How does a small helical protein grip a surface covered in charges? The target, a putative bacterial periplasmic protein, presents strands and loops rich in aspartate and glutamate, with lysines scattered among them. Charged and polar groups here are already well served by water, so a binder has to offer them something better. Our starting point is a 90-residue minibinder. All the structures here are models, and every effect on binding is a prediction drawn from them.

Target sequence: MKIKFFISLALACSMACLTSCGDKTVDPAQLPQQIQTFVKQTFPGQNISFAQKDCDFLCSHYEITLTDGTQVSFDSDDVWDKIESPMQGVPASVIPAPVATYVNASFPGIGIKKIDKERNGYEVDLLNGIEVKLNQQGALMEMDD

Starting binder: QYSLKQRYLLAQANSGEKPLILRYAESYIELKKNPDYRKLARDFLDYFVKAFNGEMSYEKLERKAERKKRRYPGAAKYFDEYIKIIRELQ

This is the structural model for those sequences.
């Protein structure tokens, strides 16, 4: 039963939209060229199946879903700040070097399900279910299984 | 089967307290007003949705809220409210 989920999410989104310009579905062809190029280069063979623009007061950011279910969020400069790719993992080409160094040493052969860029480092979810918080230099701050 | 919506609404009407949804929304809106916490607010909503869908336990969601409270002391009062809400859902 998903009624509790839809009521909670719909109500939260409705109240947030009263203080911002609201979320809008966007035609993928109308996305900024920087985002379209990023997807083509990083996820070859994938298409954008859904896109939306989330407006936070005078700032906006895009969120997209690809055909394999990968989700990408972008900051207000159209630079990615979160990638979740549960089917195939985050492509090696976009993994920040400090994250790649840590994961390759500590979890060899384990792919990354999600990277979330934060002000003070990275939250990284591995495909084996382990979650780590790394600082900007890739040092482990917290681990959760 | 009872609708979860019907049971929730009846409990809130009988208690005289604000519904959990409104308490969450008030903190969410206030958190998003601050440019420093807008991404934090959106990211935590995503965690909440995952827990609500059964993709994450509420115990794990509570741990994530406590970690965010420690990392973002200027937002601590909003995460205190989130932690209370999470405990009420357990």
């Amino acid at each position: 039963m998903k009624i509790k989920f839809f009521i909670s999410l719909a109500l939260a989104c409705s109240m947030a939209c009263l203080t911002s310009c609201g979320d809008k579905t966007v035609d993928p062809a109308q996305l900024p060229q920087q985002i379209q190029t990023f997807v083509k280069q990083t996820f070859p063979g994938q298409n954008i199946s859904f896109a939306q623009k989330d407006c936070d007061f005078l700032c906006s950011h895009y969120e997209i879903t690809l055909t394999d279910g990968t989700q990408v969020s972008f900051d207000s400069d159209d630079v990615w700040d979160k990638i979740e790719s549960p089917m195939q993992g985050v492509p090696a080409s976009v993994i920040p070097a400090p994250v790649a160094t840590y994961v390759n040493a500590s979890f060899p052969g384990i792919g990354i399900k999600k990277i979330d860029k934060e002000r003070n480092g990275y939250e990284v979810d591995l495909l084996n279910g382990i979650e780590v918080k790394l600082n900007q230099q890739g040092a482990l701050m917290e681990m959760d299984d | 089967q009872y609708s979860l919506k019907q049971r929730y609404l009846l409990a809130q009407a009988n208690s005289g307290e604000k519904p959990l949804i409104l308490r969450y929304a008030e903190s969410y809106i206030e958190l998003k007003k601050n440019p420093d916490y807008r991404k934090l607010a959106r990211d935590f909503l995503d965690y909440f949705v995952k827990a609500f869908n059964g993709e994450m336990s509420y115990e794990k969601l509570e741990r994530k809220a406590e970690r965010k409270k420690r990392r973002y002391p200027g937002a601590a009062k909003y995460f205190d409210e989130y932690i209370k809400i999470i405990r009420e859902l357990q």

Each variant is compared with the template, the best design up to that point.

## Position 42

Binder Arg42 lies in helix 3. What does Arg42Tyr do?

Result: The substitution is computed to be unfavorable. Arginine forms salt bridges with target Asp54 and Asp56, and rests against His61 while hydrogen bonding to it. Tyrosine gives up the positive charge, which may matter in this setting, but the variant cannot be placed reliably enough to tell. The starting design remains the template.

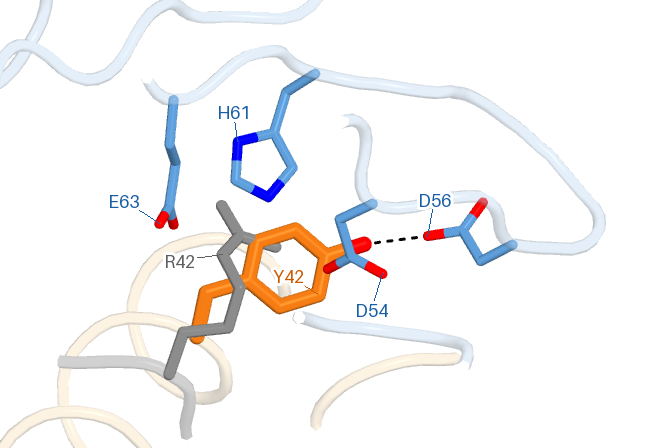
Arg42Tyr near target Asp54, Asp56, His61 and Glu63, with the old side chain gray, the new one orange and target residues blue. Only one of the repeated predictions is pictured each time, with dashes for its possible hydrogen bonds; only those that persist from model to model count as bonds in the text.

## Positions 5 and 32

Can lysines in helices 1 and 2 be replaced, as in Lys5Asn + Lys32Ile?

Result: Computed binding goes down sharply. Lys5 lies against target Ile3 and Ile7, while Lys32 pairs with target Asp54 and Asp56. Isoleucine cannot form those salt bridges, a plausible cost, but the variant's placement is uncertain and either substitution could be responsible. Neither is kept.

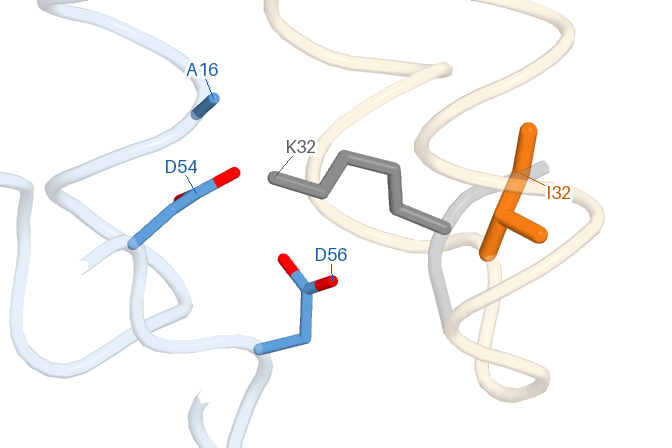
Lys32Ile, overlaid on the earlier pose, with target Ala16, Asp54 and Asp56.

## Positions 6 and 43

What follows from Gln6Ile + Asp43Asn, in helices 1 and 3?

Result: This variant is predicted to bind much more tightly. Asp43 pairs with target Lys82 but sits near the negative Asp116. Neutral Asn43 hydrogen bonds to both, probably relieving repulsion. Position 6 has no persistent contact in either form, though it could act indirectly. The binder also repositions: its Ile21 leaves target Leu11, and its Leu4 reaches target Asp23 and Gln52. Both substitutions enter the template.

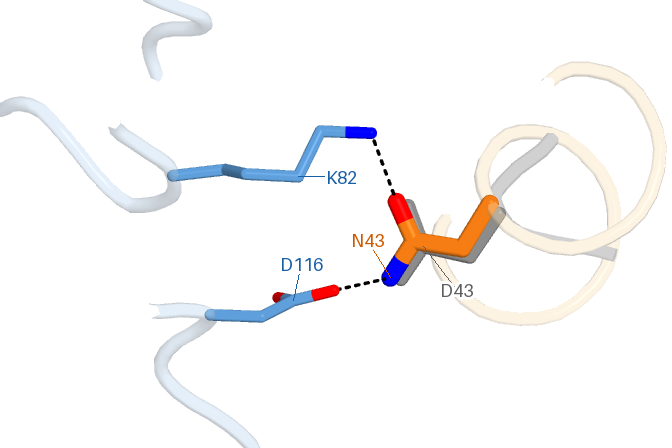
Asp43Asn with target Lys82 and Asp116.

## Positions 38 and 39

Are arginine and lysine interchangeable in helix 3, as in Arg38Lys + Lys39Arg?

Result: Computed binding goes down. Lys38 gains salt bridges to target Asp54 and Asp56 but loses arginine's contact with Phe57. Arg39 retains lysine's bridges to target Asp81 and Asp116 and adds a hydrogen bond to the Lys117 backbone. However, the binder moves, and its Lys32 and Arg42 lose their bridges to target Asp56. The local gains may come at their neighbors' expense, and the template stands.

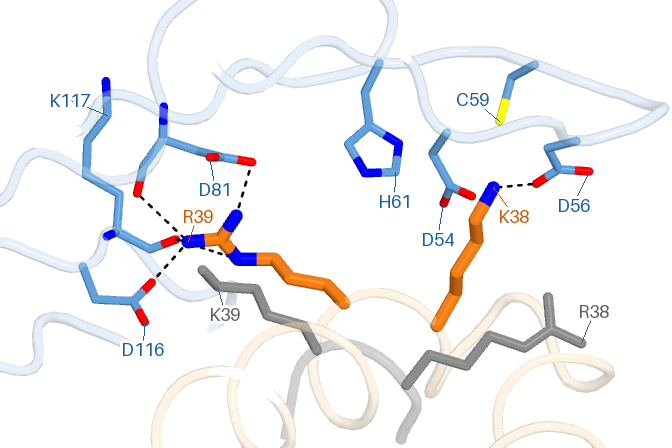
Arg38Lys + Lys39Arg amid target Asp54, Asp56, Asp81, Asp116 and Lys117.

## Positions 5 and 38

How does Lys5Ser + Arg38His fare?

Result: The variant is predicted to bind more weakly. In the template, Lys5 now pairs with target Glu63, a link that serine loses. His38 exchanges arginine's contacts with target Asp56 and Phe57 for a hydrogen bond to His61. The binder settles differently, with helix 2 gaining contacts while its Leu4 leaves target Asp23 and Gln52. That trade may be a poor one, and the pair is dropped.

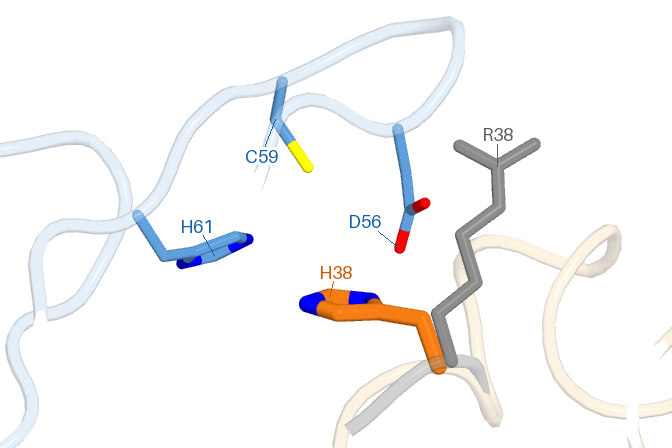
Arg38His with target Asp56, Cys59 and His61, the old binder superimposed on the new pose.

## Positions 33 and 46

What about Lys33Arg in helix 2 with Asp46Leu in helix 3?

Result: Lys33Arg + Asp46Leu is computed to be strongly unfavorable. Lys33 touches target Phe57, and Asp46 pairs with target Lys82 despite the nearby Glu63. Leucine would leave that lysine a greasy neighbor in place of a countercharge. This is only an inference, since the variant has no dependable modeled position. We keep the template.

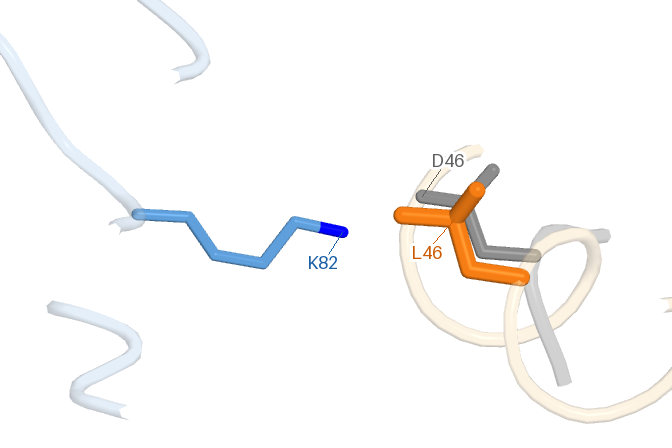
Asp46Leu beside target Lys82, with the variant superimposed on the earlier pose.

## Positions 60 and 68

How does helix 4 respond to Lys60Tyr + Lys68Glu?

Result: Computed binding is essentially unchanged. Tyr60 replaces a salt bridge to target Glu131 with a hydrogen bond, while Glu68 loses the bridges to target Glu118 and Glu123. Binder Arg67 switches from pairing with target Glu142 to Glu123 and Glu131, perhaps compensating. The lysines stay.

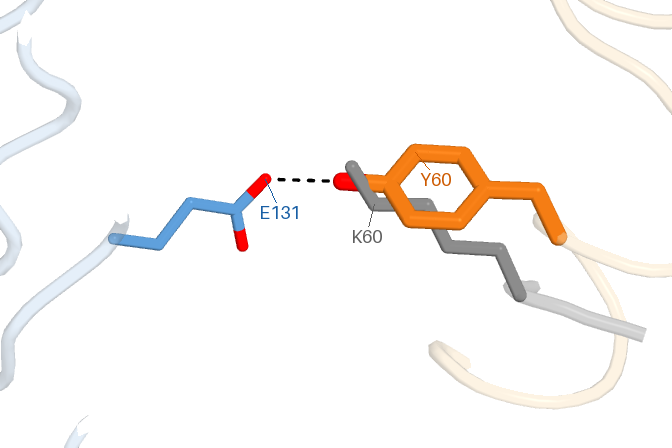
Lys60Tyr beside target Glu131.

## Positions 4 and 72

What happens with Leu4Glu + Tyr72Asn, in helix 1 and a loop?

Result: Computed binding goes down. Leu4 rests against target Asp23, Lys24 and Gln52, with a backbone hydrogen bond to Asp23. Glutamate keeps that bond and adds one to Gln52, but loses Lys24 and brings negative charge near Asp23. Position 72 only grazes the target either way, making position 4 the likelier cause. Neither substitution carries forward.

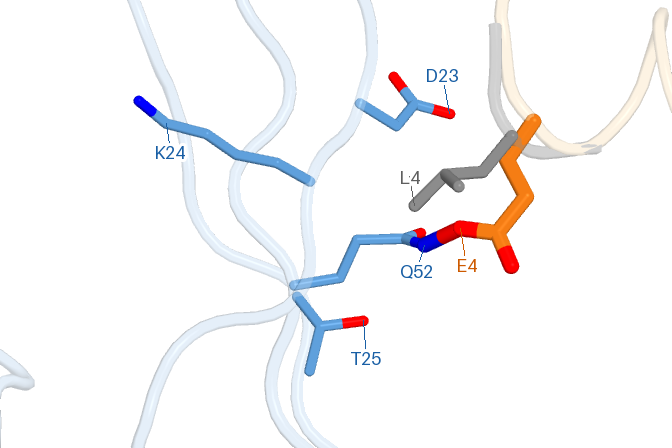
Leu4Glu with target Asp23, Lys24, Thr25 and Gln52.

## Positions 4 and 71

What do aromatic rings do in helices 1 and 4, with Leu4Phe + Arg71Tyr?

Result: The pair is computed to be favorable. Phe4 preserves leucine's contacts while offering a broader surface. Arg71 pairs with target Glu142 but lies against the positive Lys133. Tyr71 avoids that repulsion, hydrogen bonds to Glu142 and meets target Met141. Either ring could supply the gain, and both join the template.

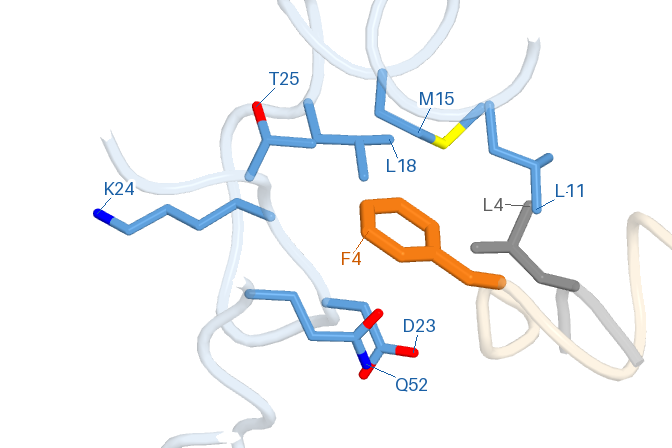
Leu4Phe with nearby target residues, including Asp23, Lys24, Thr25 and Gln52.

## Position 38

Does Arg38Met, which removes a charge, make a difference?

Result: Predicted binding holds about level. Arginine touches target Asp56 and Phe57 and hydrogen bonds to the Asp56 backbone, whereas methionine lies against Asp56 and Cys59. The charge therefore seems dispensable here. Arg38 is retained.

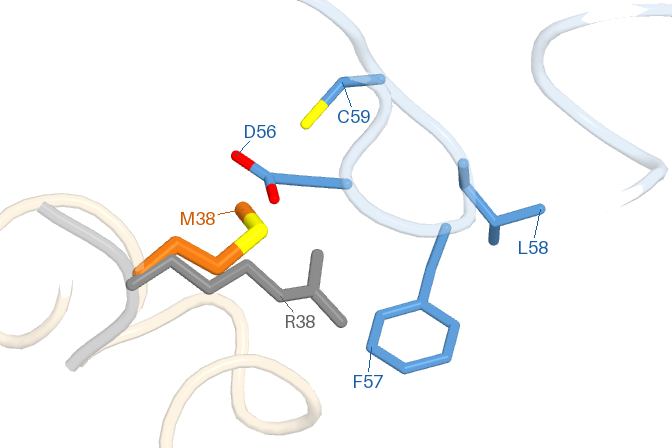
Arg38Met beside target Asp56, Phe57, Leu58 and Cys59.

## Position 53

What does Asn53Tyr do to helix 3?

Result: Computed binding hardly moves. Neither side chain holds a lasting contact with the target, so the added ring apparently finds nothing to grip. The template is unchanged.

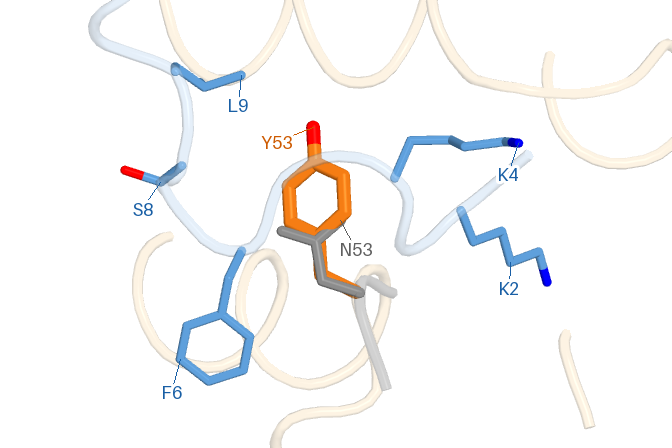
Asn53Tyr with target Lys2, Lys4, Phe6, Ser8 and Leu9.

## Position 33

What does Lys33Arg do by itself?

Result: The substitution is computed to be roughly neutral and is set aside. Both side chains lean on target Phe57. This points toward Asp46Leu as the cause of the earlier large loss, although the template has since changed.

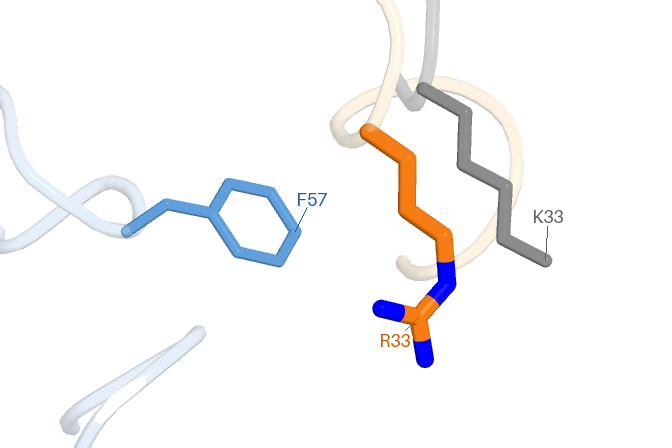
Lys33Arg beside target Phe57.

## Position 42 revisited

How does Arg42Tyr behave in the present template?

Result: This time computed binding goes up, and the variant becomes the template. Arg42 here pairs with target Asp56 but no longer with Asp54. Tyr42 hydrogen bonds to Asp54 and lays its ring against Asp54 and His61. Elsewhere, binder Lys32 gains a bridge to target Asp54 and binder Phe4 reaches target Phe50, while binder Lys33 and Arg38 each give up some contact. The intervening substitutions may have left arginine less to contribute and seated the binder to suit a ring.

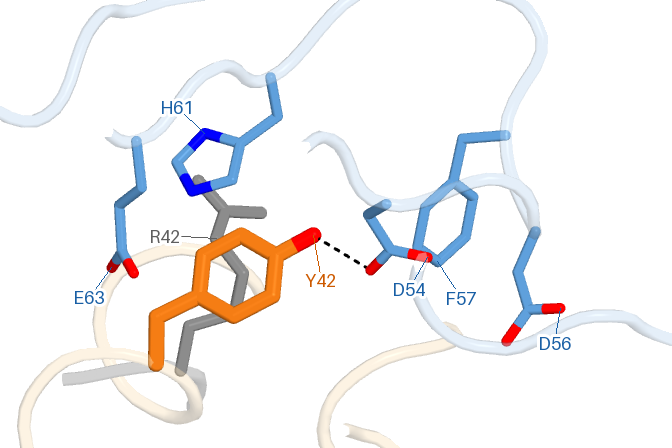
Arg42Tyr with target Asp54, Asp56, Phe57, His61 and Glu63.

## Positions 43 and 64

What is the effect of Asn43Arg + Lys64His?

Result: Predicted binding stays about where it was. Arg43 replaces asparagine's hydrogen bonds with salt bridges to target Asp81 and Asp116, but crowds the positive Lys82. His64 reduces a salt bridge with target Glu131 to a hydrogen bond. Gains and losses may cancel, and the template stays.

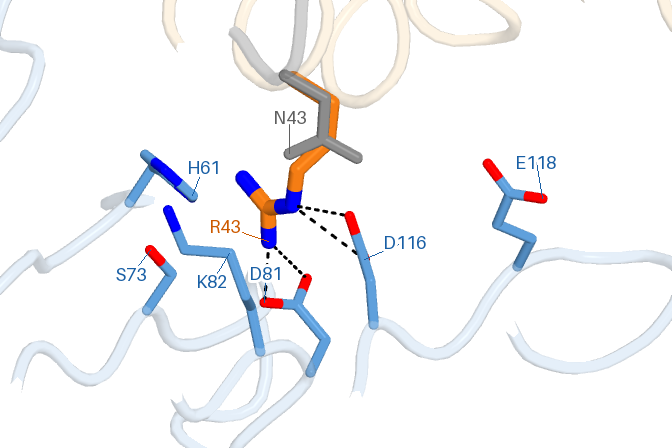
Asn43Arg among target residues including Asp81, Lys82 and Asp116.

## Positions 3 and 4

Near the binder's amino terminus, what comes of Ser3Ala + Phe4Lys?

Result: The variant is predicted to bind far more weakly and is discarded. Ser3 merely brushes target Asp23, whereas Phe4 nestles against Asp23, Lys24, Thr25, Phe50 and Gln52. Neither replacement stays in contact. The binder shifts, bringing its first two residues onto the target but breaking its Lys5 and Lys32 bridges to target Glu63 and Asp54, respectively. Losing the ring is the likelier cause.

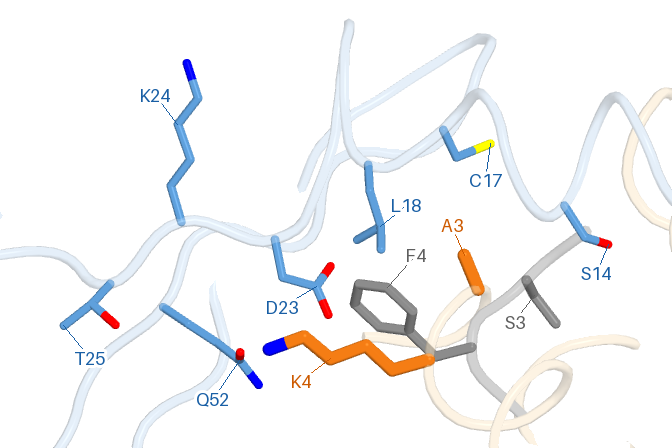
Ser3Ala + Phe4Lys near target residues including Asp23, Lys24, Thr25 and Gln52.

## Positions 10 and 11

What do the larger side chains of Leu10Tyr + Ala11His do in helix 1?

Result: They are computed to be unfavorable and are left out. Neither position engages the target consistently before or after, so the contacts do not explain the loss.

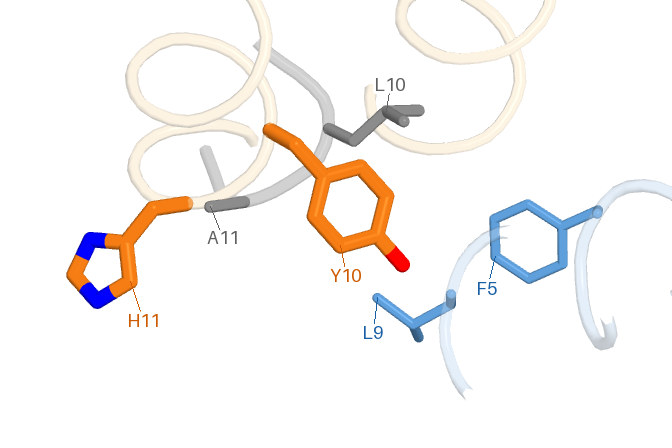
Leu10Tyr + Ala11His with target Phe5 and Leu9.

## What does this target want?

The best design carries Leu4Phe + Gln6Ile + Arg42Tyr + Asp43Asn + Arg71Tyr. It is predicted to bind much more tightly than the start, with a confidently modeled interface.

Final binder: QYSFKIRYLLAQANSGEKPLILRYAESYIELKKNPDYRKLAYNFLDYFVKAFNGEMSYEKLERKAERKKRYYPGAAKYFDEYIKIIRELQ

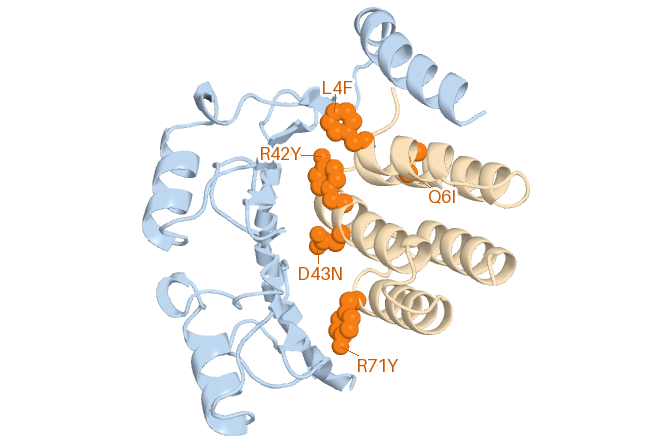
The final complex, with the target pale blue, the binder pale orange and the side chains changed from the start as orange spheres.

The predictions favor charged side chains where they meet clear countercharges. Binder Lys5 pairs with target Glu63, Lys32 with target Asp54 and Asp56, Lys39 with target Asp81 and Asp116, and Asp46 with target Lys82. The lysines and arginines of helix 4 face a row of target acids and tolerate some exchange.

Where the target mixes charges, the predictions lean toward neutral hydrogen bonders: Asn43 between target Lys82 and Asp116, and Tyr71 at target Glu142. They also favor a hydrophobic ring at binder position 4, against the target's Asp23 to Gln52 patch, although these three choices were each tested only in combination. Tyr42 against target Asp54 and His61 is the one isolated gain, and it depends on the surrounding design.

The models argue against charge at binder position 4, nonpolar replacements at 32 or 46, and added bulk at 10 and 11, with the caution that each came in a paired substitution.